# Interface mutations in a minibinder designed against an MmcQ/YjbR family protein

The target was an MmcQ/YjbR family DNA-binding protein. Its site combined strand residues with neighbouring loops, presenting a mixture of aromatic and charged side chains to a 68-residue helical minibinder. All structures and binding outcomes described here were computed rather than measured.

Target sequence: MFDHTLNFCRSLPAVNTDQKWDDELRFYVGEKLFCMLALNPPHKISFKCVQAQFHQLISTPGIVPAPHLARYHWVQLKQDDILPENELMQLLQKAYEITVSSLPPVEQEKIQNSKMPV

Starting binder sequence: MSLKELLEFYKKLVEELSKITGDYDNKPIKIYKEVKNNPKISEEEKDYVLSKGAKELIKKLKELKKKQ

Folding the sequences together gives this model.
């Protein structure tokens, strides 16, 4: 699951990756963080959610409010195989979309223009 | 705790670590300097890195003080 998550997040339009200060790989769009992926086993995955989805997810065994990010409605998967791949990718797509929606309109337009050559 | 209060708390922990170890060019100092006045880092990310870092610093300081 680690490689699938990495490749999916990196494939999204205008996404930048950076390790920065610790052992977590950070995924940004428009300089805003939407996902973090632990580089070391168990490869914990943290990402931003819509509030309703946050509350639904944290009732799942192995999914918790993200440490220090819960008030921003981030969840953390305690290991990379908690959810089926297709479900996880849909959640990461949503995290990306929420984050794009929070950007200034000019930045959203730049991302739209960089999207899918065909 | 506000981000301003968290930043000041983190600064105090780093200053204490630096004094005990004699190392004034450590990773926690680098993080503090990069975060404190950087508008390119979101409030969410600042909160995360400082809160996580403060927890780690508290643990490290407790270990170092046992040797005193």
């Amino acid at each position: 699951m680690f490689d699938h998550t990495l490749n999916f997040c990196r494939s999204l339009p205008a996404v930048n990756t950076d390790q920065k200060w610790d052992d977590e790989l950070r995924f940004y769009v428009g300089e805003k963080l939407f996902c973090m992926l632990a580089l070391n086993p168990p490869h914990k995955i943290s990402f931003k959610c819509v509030q309703a989805q946050f509350h639904q997810l944290i009732s799942t065994p192995g999914i918790v409010p993200a440490p220090h990010l819960a008030r921003y409605h981030w969840v953390q998967l305690k290991q990379d195989d908690i959810l089926p791949e297709n479900e996880l990718m849909q959640l990461l797509q949503k995290a990306y979309e929420i984050t794009v929606s929070s950007l200034p309109p000019v930045e959203q337009e730049k991302i739209q223009n960089s999207k899918m050559p065909v | 705790m506000s981000l301003k209060e968290l930043l000041e708390f983190y600064k105090k922990l780093v200053e204490e670590l630096s004094k005990i170890t004699g190392d004034y060019d450590n990773k926690p100092i680098k993080i503090y300097k990069e975060v404190k006045n950087n508008p390119k880092i979101s409030e969410e990310e600042k909160d995360y890195v400082l809160s996580k870092g403060a927890k780690e610093l508290i643990k490290k300081l407790k270990e170092l003080k046992k040797k005193q």

In the starting model, helix 2 of the binder lay against Trp21 in a target loop. Helix 3 crossed the target's strand residues Glu24, Arg26, Tyr28 and Lys48 and reached the target loop bearing His68, Arg71 and Tyr72. All mutations were in the binder. Each variant was built on and compared with the baseline, the best design up to that point.

## 1. Glu44→Asp

The Glu44→Asp variant was predicted to bind less strongly than the baseline. In helix 3, Glu44 had formed a salt bridge with target Lys48. Aspartate stayed against target Tyr72 and gained a hydrogen bond to target Trp74, but lost the bridge, probably because it is one methylene shorter. Binder Glu34 also lost its hydrogen bond to target Trp21.

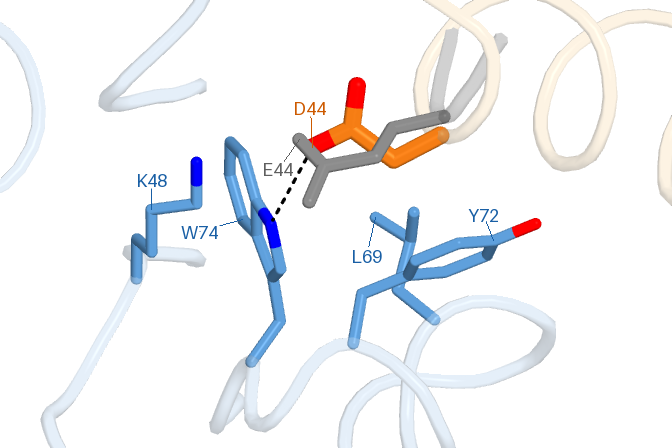
Glu44→Asp, with the old side chain in gray, the new one in orange, and target Lys48, Leu69, Tyr72 and Trp74 in blue. Dashes in these pictures mark polar contacts in a single prediction; the text counts only contacts that most of the models share.

## 2. Glu34→Gln

Carrying Glu34→Gln, the design was modelled as a weaker binder than the baseline. Glu34, in helix 2, had both hydrogen-bonded to target Trp21 and rested against it. The neutral amide kept only the hydrogen bond, suggesting a poorer fit beside the indole ring.

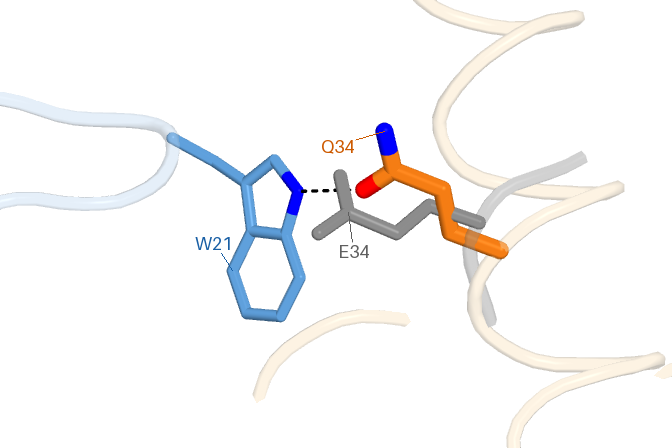
Glu34→Gln beside target Trp21.

## 3. Glu45→Arg

Glu45→Arg sharply lowered predicted affinity, and the binder could not be placed reliably. From helix 3, Glu45 had paired with target Arg26, hydrogen-bonded to target Tyr28 and touched target Trp21 and Leu33. Arginine would put a longer, positive side chain next to Arg26, plausibly turning attraction into repulsion.

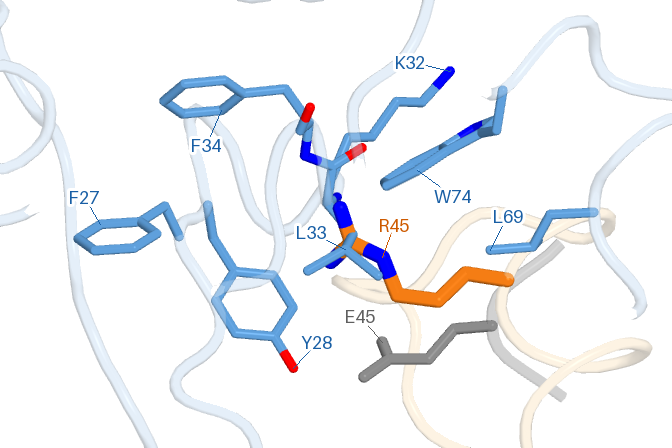
Glu45→Arg overlaid on the baseline pose, near target Tyr28, Leu33, Leu69 and Trp74.

## 4. Val35→Ser

With Val35→Ser present, the binder's hold was expected to loosen greatly, and no dependable binding mode emerged. Val35, in helix 2, had only grazed target Trp21, so direct contacts did not explain the loss. A small polar residue may have given the helix less hydrophobic support.

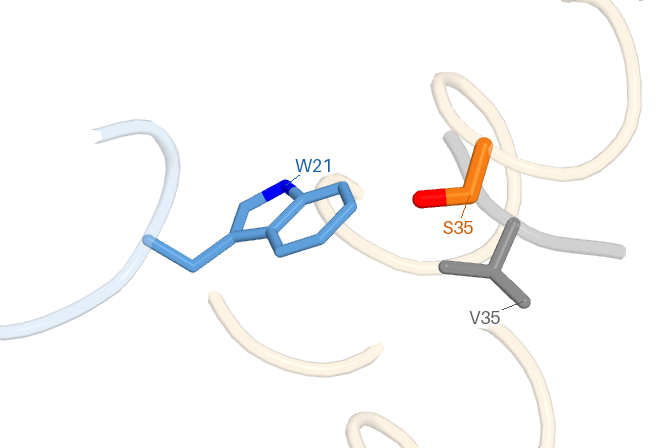
Val35→Ser overlaid on the baseline pose, near target Trp21.

## 5. Glu34→Ile

Computed binding of the Glu34→Ile variant was weaker than that of the baseline. Isoleucine still lay against target Trp21, but its hydrocarbon side chain could not accept a hydrogen bond. Together with the glutamine result, this suggested that the starting design benefited from having both kinds of contact here.

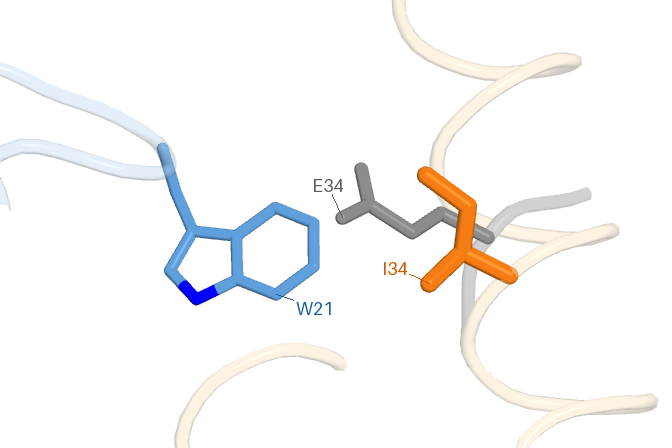
Glu34→Ile beside target Trp21.

## 6. Glu34→Phe/Ser51→Asn

The design carrying Glu34→Phe/Ser51→Asn was predicted to be a far weaker binder, and its placement was uncertain. Phenylalanine removed the group that had hydrogen-bonded to target Trp21, while asparagine enlarged a small helix 3 residue resting on target His68. Neither mutation was tested alone.

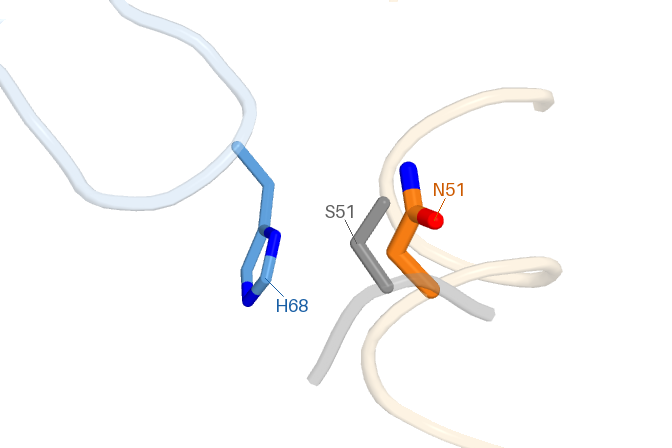
Ser51→Asn beside target His68.

## 7. Met1→Tyr

Met1→Tyr greatly reduced computed affinity and left the binding mode unresolved. The binder's N-terminal methionine had made only marginal contact with target Arg71, so the interface offered no clear reason for so large a response to an aromatic ring.

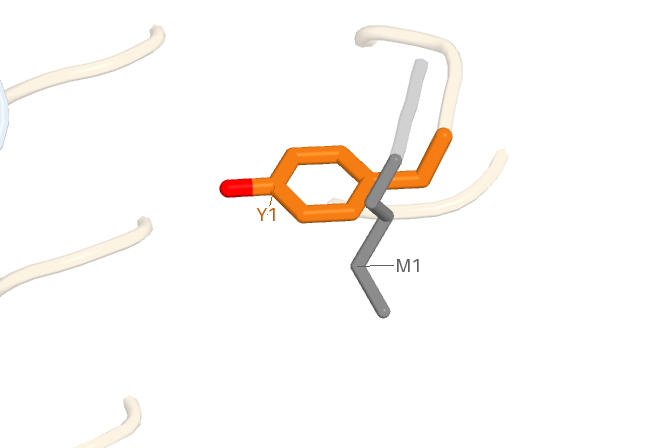
Met1→Tyr, with no target residue close enough to be drawn.

## 8. Met1→Arg/Val35→Phe

With Met1→Arg/Val35→Phe in place, the modelled hold loosened severely, and no reliable complex was obtained. The original residues had merely brushed target Arg71 and Trp21, respectively. Charge repulsion near Arg71 or crowding around helix 2 was conceivable, but the earlier, chemically different mutations at both positions had fared similarly, hinting that the original side chains mattered in ways the contacts did not show.

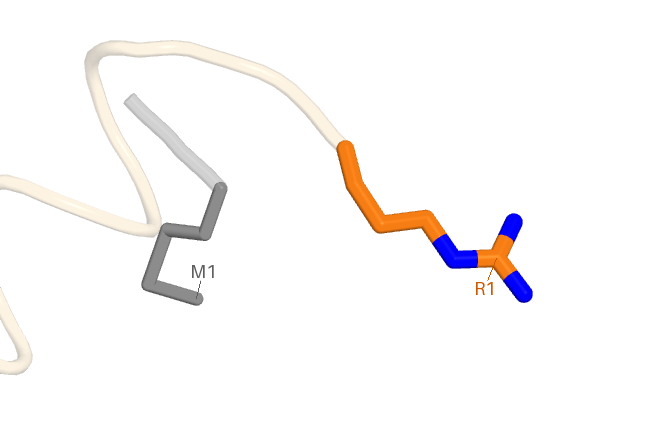
Met1→Arg overlaid on the baseline pose, with no target residue close enough to be drawn.

## 9. Glu34→Arg/Glu45→Asp

The Glu34→Arg/Glu45→Asp variant was predicted to bind much less strongly, with no well-defined position on the target. Arginine reversed the charge beside target Trp21, and aspartate shortened the acid that had reached target Arg26 and Tyr28. Either change, or both, could have been responsible.

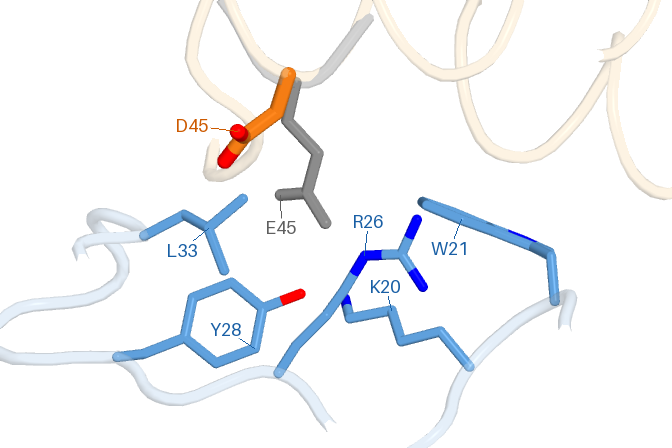
Glu45→Asp overlaid on the baseline pose, near target Trp21, Arg26, Tyr28 and Leu33.

## 10. Glu34→Met/Ser51→Gly

Carrying Glu34→Met/Ser51→Gly, the design was computed to be a much weaker binder and could not be positioned with confidence. Methionine lacked the carboxylate that had engaged target Trp21. Glycine removed the side chain touching target His68 and may also have destabilized helix 3. Their effects could not be separated.

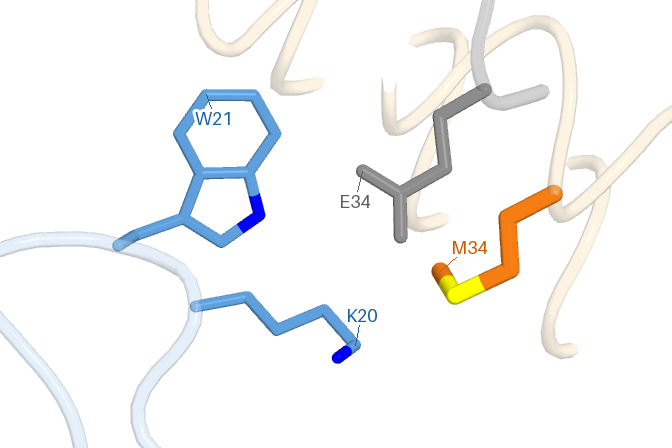
Glu34→Met near target Lys20 and Trp21.

## 11. Ser51→Tyr

Ser51→Tyr lowered predicted affinity. Tyrosine still met target His68, but the binder shifted, presumably to accommodate the ring. Binder Lys27 and Glu34 lost their hydrogen bonds to target Trp21, and binder Ile31 no longer packed against it. New contacts, from binder Lys27 and Val49 to target Lys20 and from binder Lys52 to target Trp21, apparently did not compensate.

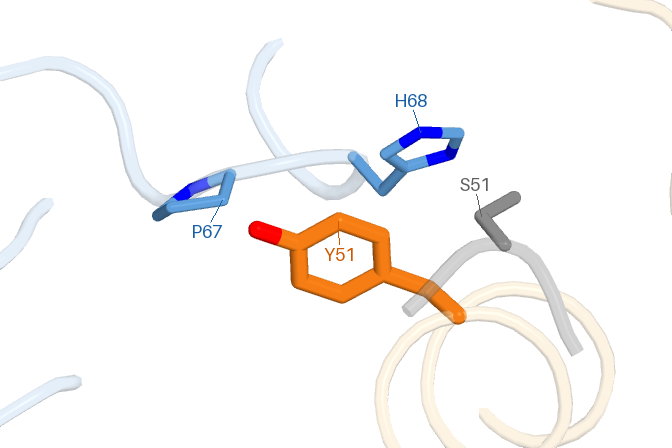
Ser51→Tyr beside target Pro67 and His68.

## 12. Lys27→Met/Ile31→Val

With Lys27→Met/Ile31→Val present, the hold was predicted to become far looser, and the complex was poorly defined. Both helix 2 residues had pressed against target Trp21, with Lys27 also hydrogen-bonding to its backbone. Methionine cannot donate that bond and valine offers less surface, so either may have weakened the enclosure of the tryptophan.

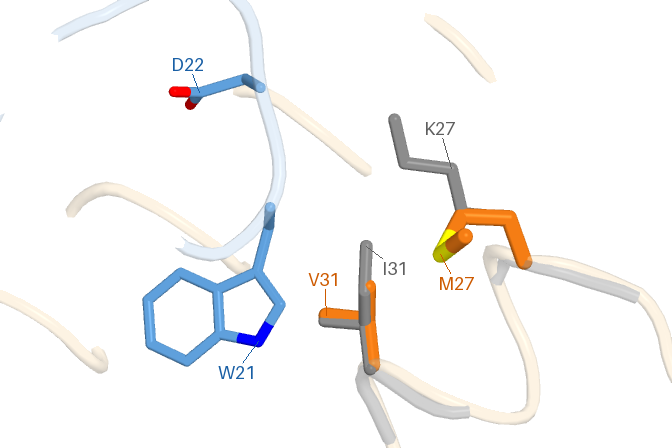
Lys27→Met/Ile31→Val overlaid on the baseline pose, near target Trp21 and Asp22.

## 13. Asp47→Phe/Val49→Asn

The Asp47→Phe/Val49→Asn variant was predicted to bind more strongly and became the new baseline. In helix 3, Asp47 had formed a salt bridge with target Arg71 and a hydrogen bond with target Tyr72. Phenylalanine gave these up and lay against both residues, whose flat guanidinium and phenol groups suit an aromatic partner. Asn49 exchanged valine's contact with target Trp21 for a hydrogen bond to target Arg26.

Elsewhere, the backbone of binder Met1 gained a hydrogen bond to target Arg71. Binder Lys27 moved its hydrogen bond from the backbone of target Trp21 to that of target Lys20, and binder Glu34 left Trp21 for a salt bridge with Lys20. The gain could not be assigned to either mutation alone.

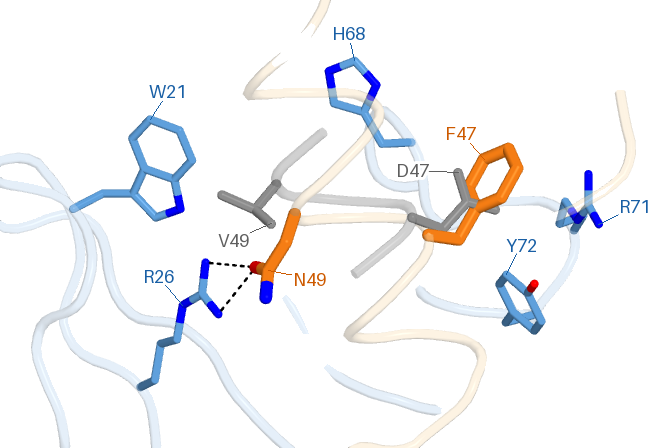
Asp47→Phe/Val49→Asn with target Trp21, Arg26, His68, Arg71 and Tyr72.

## 14. Tyr48→Arg

Carrying Tyr48→Arg, the design was modelled as a far weaker binder than the baseline, without a trustworthy placement. Binder Tyr48 had projected from helix 3 among target Glu24, Arg26, Met36, His68 and Leu69, hydrogen-bonding to Glu24. This partly hydrophobic pocket probably suited a ring with a polar tip better than a flexible cation close to Arg26.

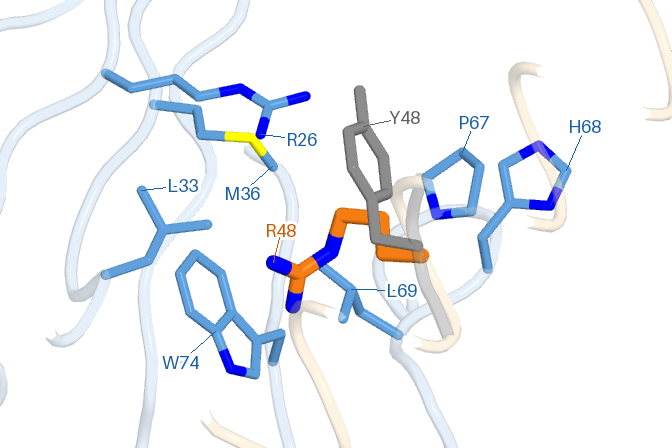
Tyr48→Arg overlaid on the baseline pose, near target Arg26, Met36, His68 and Leu69.

## 15. Phe47→Trp

Phe47→Trp greatly raised predicted affinity and was carried forward with Asn49. Tryptophan contacted the same target residues, Arg71 and Tyr72, but its larger ring may have covered them more fully. Binder Ser51 gained a hydrogen bond to target His68. Binder Lys27 and Glu34 switched from target Lys20 back to target Trp21, restoring the backbone hydrogen bond and the packing, respectively, while binder Tyr48 stopped packing against target Glu24.

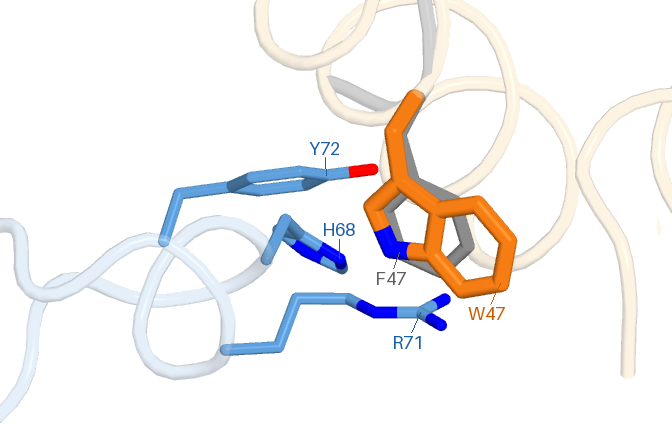
Phe47→Trp beside target His68, Arg71 and Tyr72.

## 16. Glu43→Asp

With Glu43→Asp in place, the binder's hold was expected to loosen. In the baseline, this helix 3 glutamate lay against target Tyr72 and hydrogen-bonded to it. Aspartate scarcely reached the tyrosine, suggesting that length mattered even with the charge preserved. The salt bridge between binder Lys40 and target Glu31 was also lost.

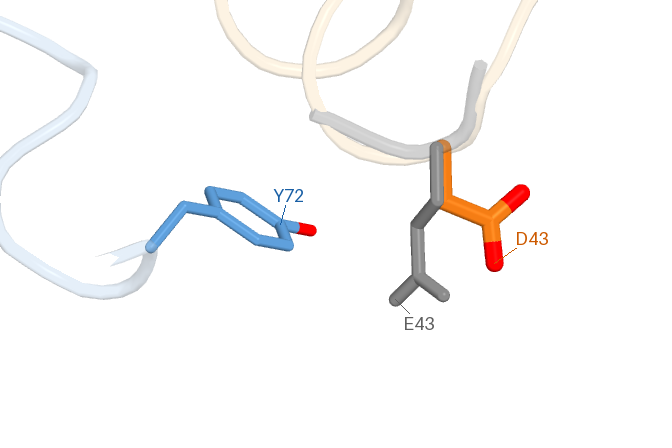
Glu43→Asp beside target Tyr72.

## 17. Lys40→Arg/Glu44→Gln

Computed binding of the Lys40→Arg/Glu44→Gln variant was far weaker than that of the baseline. In the loop before helix 3, Arg40 preserved the salt bridge with target Glu31. Gln44 replaced the bridge to target Lys48 with a hydrogen bond, bonded to target Trp74 and the backbone of target Leu33, and packed more widely. Binder Glu45 lost contact with Leu33, and binder Lys52 switched a salt bridge from target Asp22 to Asp23.

Loss of the charge pair with Lys48 was a plausible cause, consistent with Glu44→Asp, although neither mutation was isolated.

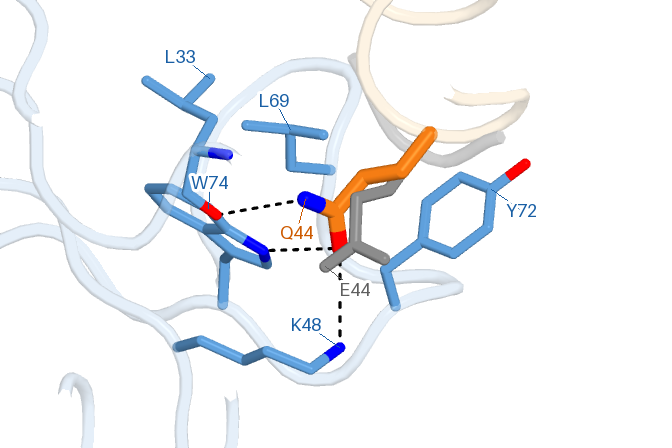
Glu44→Gln among target Leu33, Lys48, Leu69, Tyr72 and Trp74.

## 18. Ile41→Met

Ile41→Met left predicted affinity essentially unchanged and was not retained. Neither the baseline's isoleucine nor the methionine made persistent target contact from this loop position, which may explain the tolerance. A new salt bridge between binder Glu34 and target Lys20 brought no evident benefit.

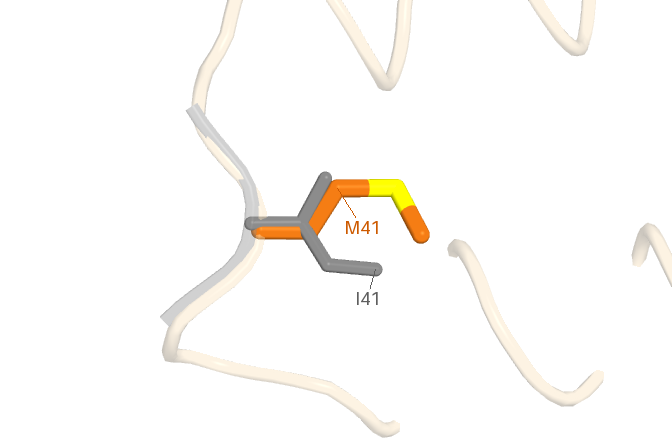
Ile41→Met, with no target residue close enough to be drawn.

## Final design and interface preferences

The best design was variant 15, which differed from the start by Asp47→Trp/Val49→Asn. It was predicted to bind far more strongly than the starting design, with a confidently modelled interface.

Final binder sequence: MSLKELLEFYKKLVEELSKITGDYDNKPIKIYKEVKNNPKISEEEKWYNLSKGAKELIKKLKELKKKQ

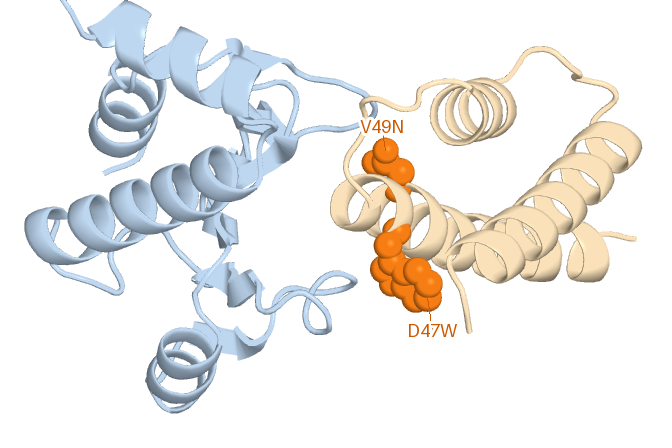
The final complex, with the target in pale blue, the binder in pale orange, and the mutated side chains Trp47 and Asn49 as orange spheres.

The predictions favored an interface carried by helix 3, with tryptophan at binder position 47 against target Arg71 and Tyr72, and tyrosine at position 48 against target Met36, His68 and Leu69. Around these rings they favored glutamates at positions 43, 44 and 45, long enough to reach target Tyr72, Lys48 and Arg26, respectively, and a small serine at position 51 beside target His68. Binder Asn49 bonded to target Arg26, though its separate value was untested. Binder Lys40 paired with target Glu31, and binder Lys52 with target Asp22 and Glu24. On helix 2, the preferred arrangement kept Lys27, Ile31 and Glu34 around target Trp21.

The predictions disfavored shortening, neutralizing or reversing the interface glutamates, placing arginine at position 48, and adding bulk at position 51. They also argued against replacing binder Met1 or Val35, even though both had only slight target contact in the starting design.